# Substitution series of a minibinder against the UPF0102 protein SAMN05421630_102409

The target is the UPF0102 protein SAMN05421630_102409 from Actinomycetota, and the sequence used may represent one domain of it. The binder is a helical minibinder of 75 residues.

Target sequence: MAPQRGKTGDPRKALGRRGEELAAEHLREQGLVILSRNWRCGEGELDIVATDRKRLIVCEVKTRSGEGYGTPAESVTDDKAARIRRLATRWLIEFKVAWCPVRFDVVAVECVAEEKPRIRHFRGAF

Starting binder sequence: PESIEELARKFKEADRKTKEALERGDAEGVKKYHKEAEEAYAKLAKNYPGEEETIPAAIDLIMLMVKVRKFFKSQ

This is the structural model for those sequences.
Amino acid sequence: MAPQRGKTGDPRKALGRRGEELAAEHLREQGLVILSRNWRCGEGELDIVATDRKRLIVCEVKTRSGEGYGTPAESVTDDKAARIRRLATRWLIEFKVAWCPVRFDVVAVECVAEEKPRIRHFRGAF
Amino acid sequence: PESIEELARKFKEADRKTKEALERGDAEGVKKYHKEAEEAYAKLAKNYPGEEETIPAAIDLIMLMVKVRKFFKSQ
């Protein structure tokens, strides 16, 4: 009888977790300090918040399992950008900081089976 | 009222003392000096918002708060 472990193995959730971990490793390799991951409030979620010790860097992680030309990896809709900016303000309130410089990045992670993952980092994407 | 230079100095000193307390595992020192850093930053932010000395203190406080949170989670 197979074990009852039906809450594991959603391929898209596993892919997302893998991509986010790769993005975090990439940001650390760039010399950034990770401040939070998957931070949530009632209005949504911030994937990664980091710093280069001069500013806050709010990083949206985009993960996909295929090599495809299509929607530009660095793009974020205006509505999502506005929401992420509001979430960054909420984040700063939690850390008891009134204001600091913030940059919004996109890290695109492509996980192709049997190949090394590819990472593209778009600084100031929005 | 305290000058921006005096507040920035107080913040830097409290930040340093918090980090030293973290290194030696001094939980009471961490609590004391971290609160002093928060108080100095709050005065900087209230009296000198957006000034050159206040912005680096904001980033430093965030980084310090992350370290303090990790320290108490590991207790």

The site on the target combines strand residues Leu35, Thr51 and Leu56 with helical residues Trp91, Leu92, Glu94 and Phe95. Two loops complete it, one running from Arg53 to Arg55 and the other from Lys96 to Pro101.

All structures and outcomes described here come from a structure prediction model, and real binding may differ. Each design is compared with the parent sequence, meaning the best sequence up to that point.

## 1. M63I

M63I, in helix 3 of the binder, is predicted to bind better than the starting sequence. Met63 lies against target Val33, Thr51 and Arg53, whereas isoleucine keeps only the last two. The gain therefore does not come from reaching more of the target, and may reflect a compact, less flexible side chain that is easier to hold in place. Ile63 is carried forward.

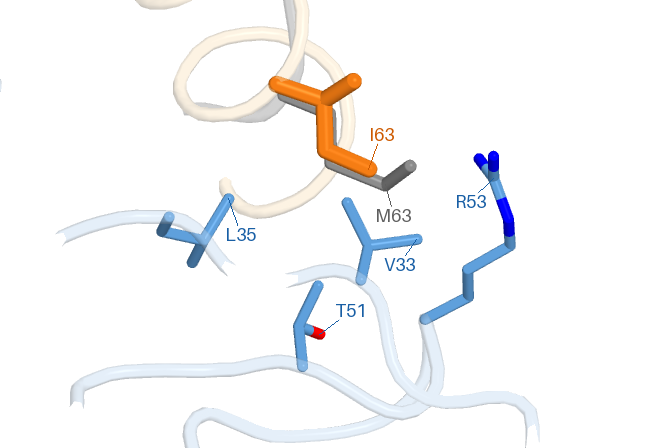
M63I with target Val33, Leu35, Thr51 and Arg53, showing the old side chain in gray, the new one in orange and target residues in blue. Here and below, any dashes link polar atoms that lie close in one sampled model; the text follows the consensus of the predictions, so the two can differ.

## 2. Y41Q

The calculation strongly disfavors Y41Q, in helix 2. Binder Tyr41 rests on target Val97 and forms a hydrogen bond to the backbone of Ala98, while glutamine makes no lasting contact. The salt bridge from binder Glu38 to target Lys96 also disappears, as does the contact of binder Ala58 with Val97. A new salt bridge between binder Asp60 and target Arg53 does not compensate. The aromatic ring probably steadies this side of the interface, and Tyr41 is retained.

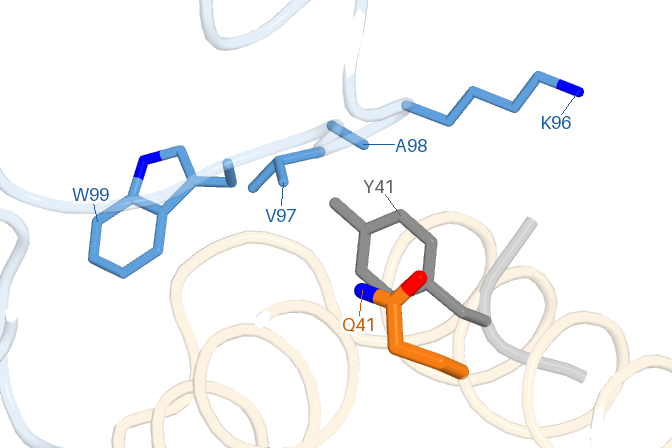
Y41Q with target Lys96, Val97, Ala98 and Trp99.

## 3. E38D

With E38D, also in helix 2, the design is much less likely to bind, by the model. Aspartate keeps the negative charge but is one methylene shorter, apparently too short to maintain the salt bridge with target Lys96. Binder Tyr41 also loses both of its interactions, and binder Met65 no longer touches Lys96. Together with design 2, this suggests that Glu38 and Tyr41 support each other on the target loop. Glutamate stays.

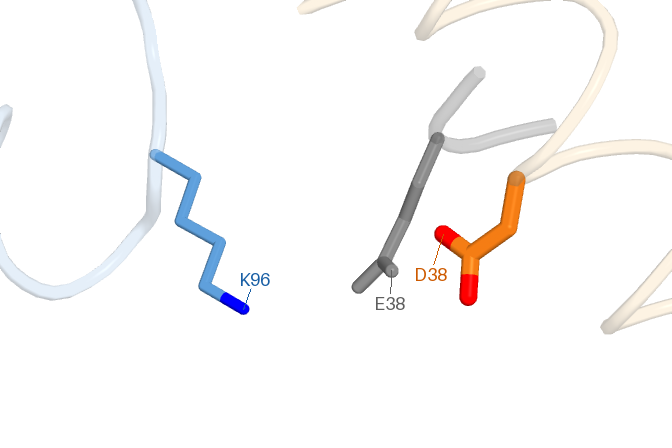
E38D with target Lys96.

## 4. K73A

K73A, near the end of helix 3, leaves predicted binding essentially unchanged. Neither lysine nor alanine holds a contact with the target, consistent with a position outside the interface. The substitution is not kept.

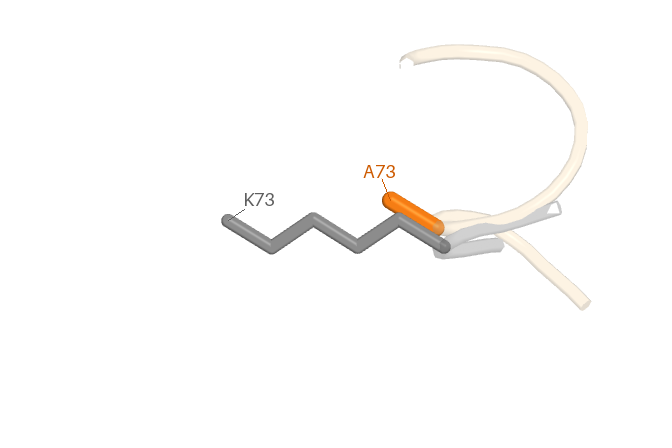
K73A, with no target residue near enough to be drawn.

## 5. K67E

The calculation is indifferent to K67E in helix 3. The charge is reversed, but neither side chain engages the target in a sustained way, which may be why the reversal matters so little. The parent sequence keeps Lys67.

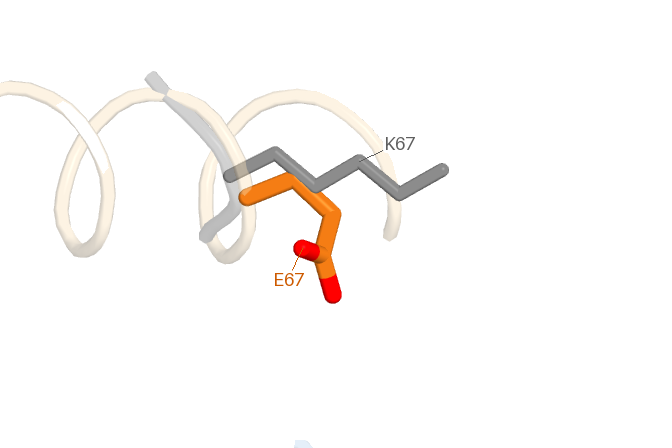
K67E, with no target residue within drawing range.

## 6. I59E

I59E, in helix 3, is predicted to bind far worse. In the parent sequence, Ile59 sits among target Thr51, Arg53, Arg55 and Cys100. Glutamate only grazes Arg53, and the binder adopts a different pose. Although the arginines might suggest an acidic partner, this patch seems to offer mainly nonpolar packing, where burying a carboxylate would be costly. Ile59 is retained.

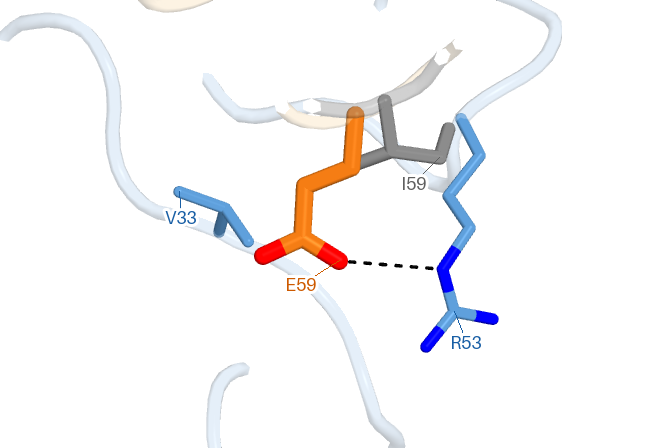
I59E with target Val33 and Arg53, the old binder being superimposed on the new pose.

## 7. R69V

R69V, further along helix 3, is heavily disfavored by the calculation. Binder Arg69 forms a salt bridge with target Glu94, hydrogen bonds to that residue's backbone and leans on Phe95. Valine preserves none of these interactions, presumably because it lacks both the reach and the charged guanidinium group. Arginine remains in place.

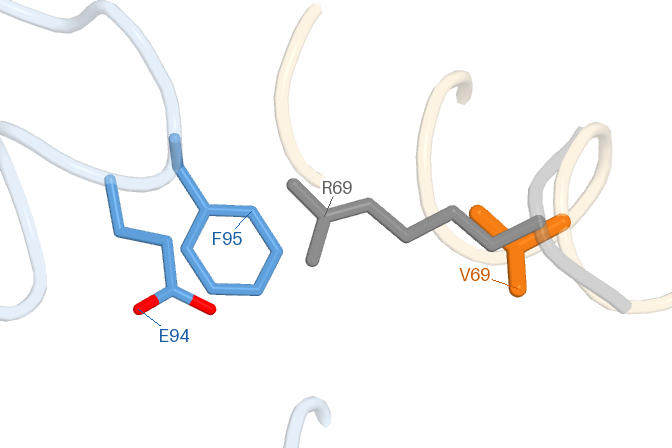
R69V with target Glu94 and Phe95.

## 8. M65F

By the model, M65F in helix 3 is about as likely to bind as the parent sequence. Phenylalanine meets the same target residues as methionine, Phe95 and Lys96, while binder Arg69 loses its contact with Phe95. The ring appears to be accommodated without net benefit, and it is not adopted.

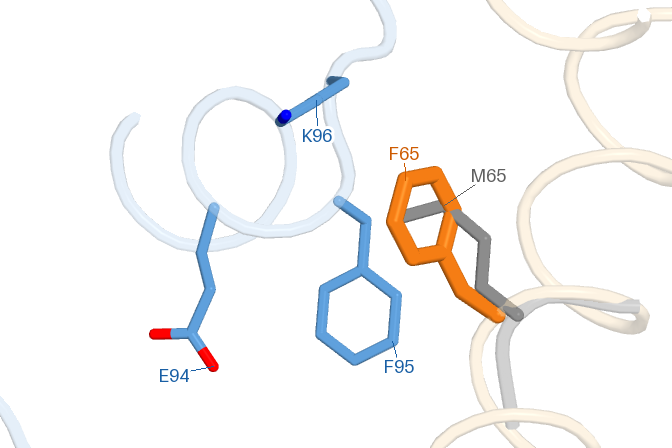
M65F with target Glu94, Phe95 and Lys96.

## 9. E51K

E51K, in the binder loop preceding helix 3, is favored by the calculation. Neither residue makes a stable contact with the target, so the contacts do not explain the gain. An effect on the loop or on the binder's own charge balance is possible. Lys51 joins Ile63 in the parent sequence.

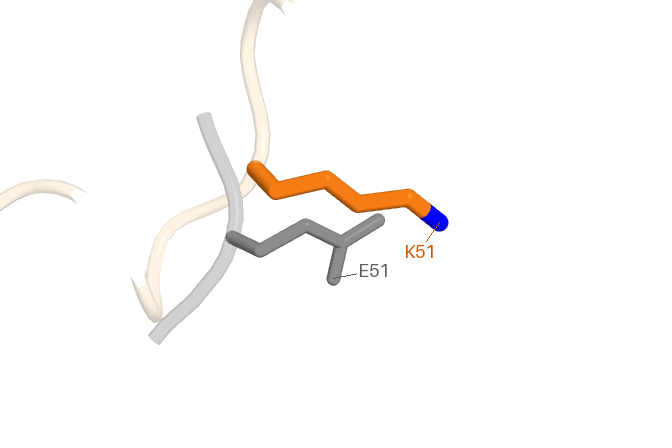
E51K, with no target residue close enough to show.

## 10. P1M

P1M, at the binder's N-terminus, is predicted to bind much worse. Position 1 has no persistent target contact with either side chain. Elsewhere, binder Ile59 gains target Lys54 and loses Cys100, a small rearrangement that does not readily account for so large a decline. Pro1 is retained.

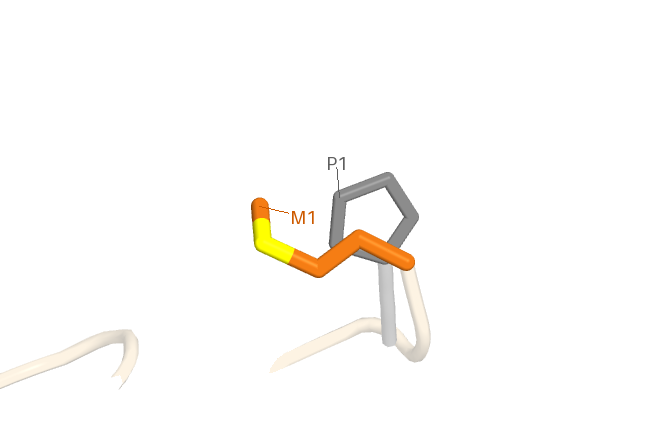
P1M, with no target residue near enough to appear.

## 11. E36Q

E36Q, in helix 2, makes no appreciable difference to predicted binding. Unlike nearby Glu38, binder Glu36 has no regular partner on the target, and glutamine finds none either. The parent sequence is unchanged.

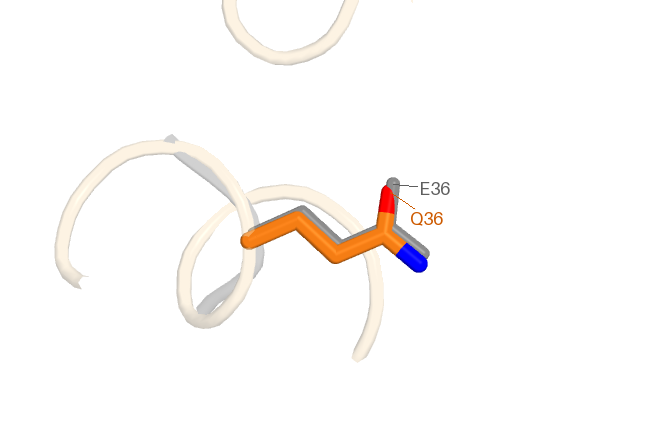
E36Q, with no target residue close enough to be drawn.

## 12. M65T

M65T makes the design more likely to bind, by the model. Threonine keeps the contact with target Phe95 but gives up the one methionine makes with Lys96. Meanwhile, binder Ile59 exchanges target Thr51 for Lys54. Since phenylalanine is neutral at position 65 and threonine is beneficial, bulk seems unnecessary here. A smaller residue may let the helix settle more comfortably, although the contacts do not establish this. Thr65 is carried forward.

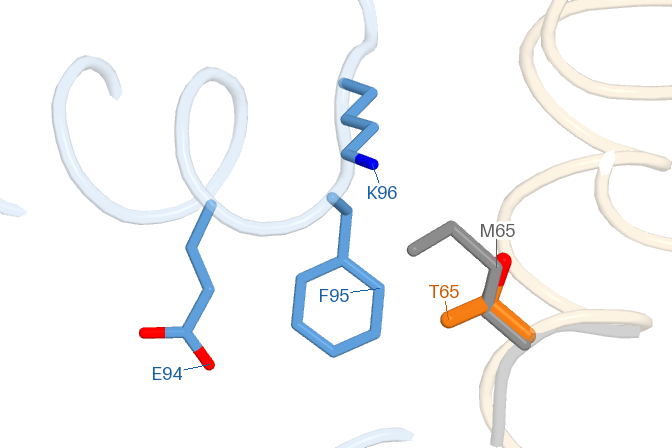
M65T with target Glu94, Phe95 and Lys96.

## 13. K73A

K73A, now in a parent sequence containing Lys51 and Thr65, is neither favored nor disfavored. As in design 4, neither side chain stays in touch with the target. Lys73 remains.

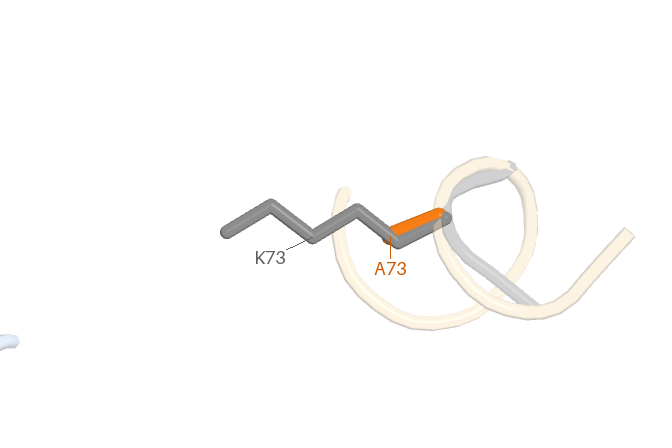
K73A in design 13, with no target residue within drawing range.

## 14. I59W

Predicted binding is far worse with I59W. Tryptophan keeps the isoleucine's contacts with target Arg53, Lys54, Arg55 and Cys100, adds Thr51 and hydrogen bonds to the Arg53 backbone. The binder also shifts, so that its Asp60 pairs with target Arg53 and its Ile63 reaches target Val33 and Leu35.

On the other side of the site, binder Glu38 loses both its packing and its salt bridge with target Lys96, and binder Tyr41 leaves target Val97. The bulky indole probably levers helix 2 away from these anchors, at a cost that the new contacts do not repay. Ile59 is retained.

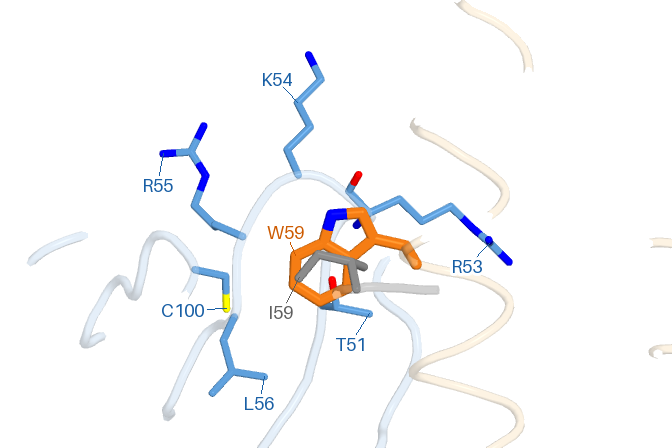
I59W with target Thr51, Arg53, Lys54, Arg55, Leu56 and Cys100.

## 15. I55V

I55V, early in helix 3, is predicted to bind about as well as the parent sequence. Valine lies against target Trp99 and Pro101 just as isoleucine does, suggesting that the extra carbon is dispensable. The substitution is not carried forward.

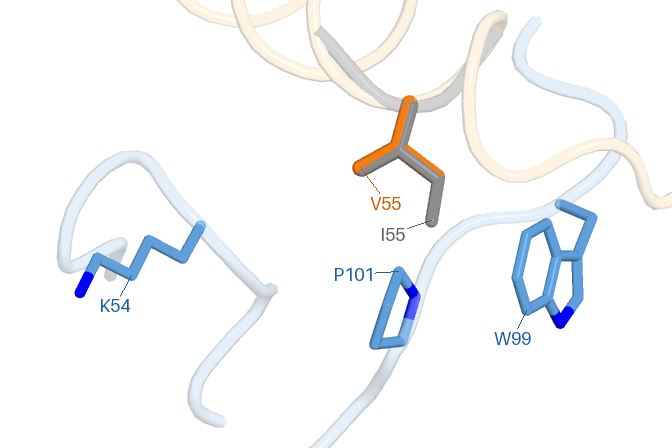
I55V with target Lys54, Trp99 and Pro101.

## 16. I55S

The calculation disfavors I55S. Serine only brushes target Trp99 and Pro101, against which isoleucine is well seated. Given that valine is tolerated, these two rings appear to need a nonpolar partner of some size, which a small hydroxyl side chain cannot supply. Ile55 stays.

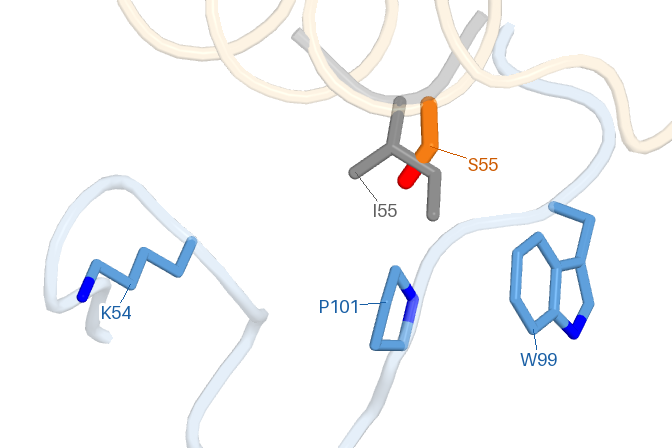
I55S with target Lys54, Trp99 and Pro101.

## Final design and preferences of the target

The best sequence overall is design 12, which carries E51K/M63I/M65T. It is predicted to bind far better than the starting sequence, and its interface is modelled with confidence.

Final binder sequence: PESIEELARKFKEADRKTKEALERGDAEGVKKYHKEAEEAYAKLAKNYPGKEETIPAAIDLIILTVKVRKFFKSQ

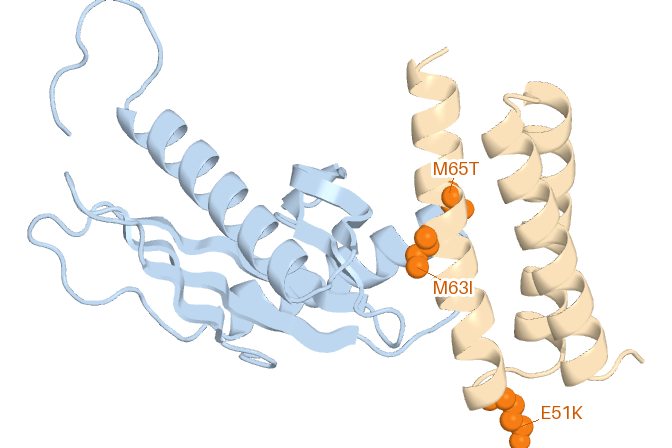
The whole final complex, with the target in pale blue, the binder in pale orange and the side chains changed by E51K/M63I/M65T as orange spheres.

The predictions favor a largely aliphatic face on binder helix 3. Position 55 takes isoleucine or valine against target Trp99 and Pro101, and position 59 does best with isoleucine between the target's Arg53 to Arg55 loop and Cys100. Compact, branched residues are preferred to methionine at two positions, with Ile63 against target Thr51 and Arg53, and Thr65 against target Phe95. Binder Ala58, Ile62 and Val66, which are not varied here, together cover the hydrophobic patch of target Leu35, Trp91, Phe95 and Val97.

Around this face, the model favors side chains long enough to make specific polar contacts. These are binder Glu38 for target Lys96, binder Tyr41 for target Val97 and the Ala98 backbone, and binder Arg69 for target Glu94.

The predictions argue against shortening these anchors, placing an acidic or very bulky residue at position 59, or reducing position 55 to serine. Away from the interface, the substitutions tried at binder positions 36, 67 and 73 are neutral, whereas Lys51 and Pro1 are preferred for reasons the contacts do not reveal.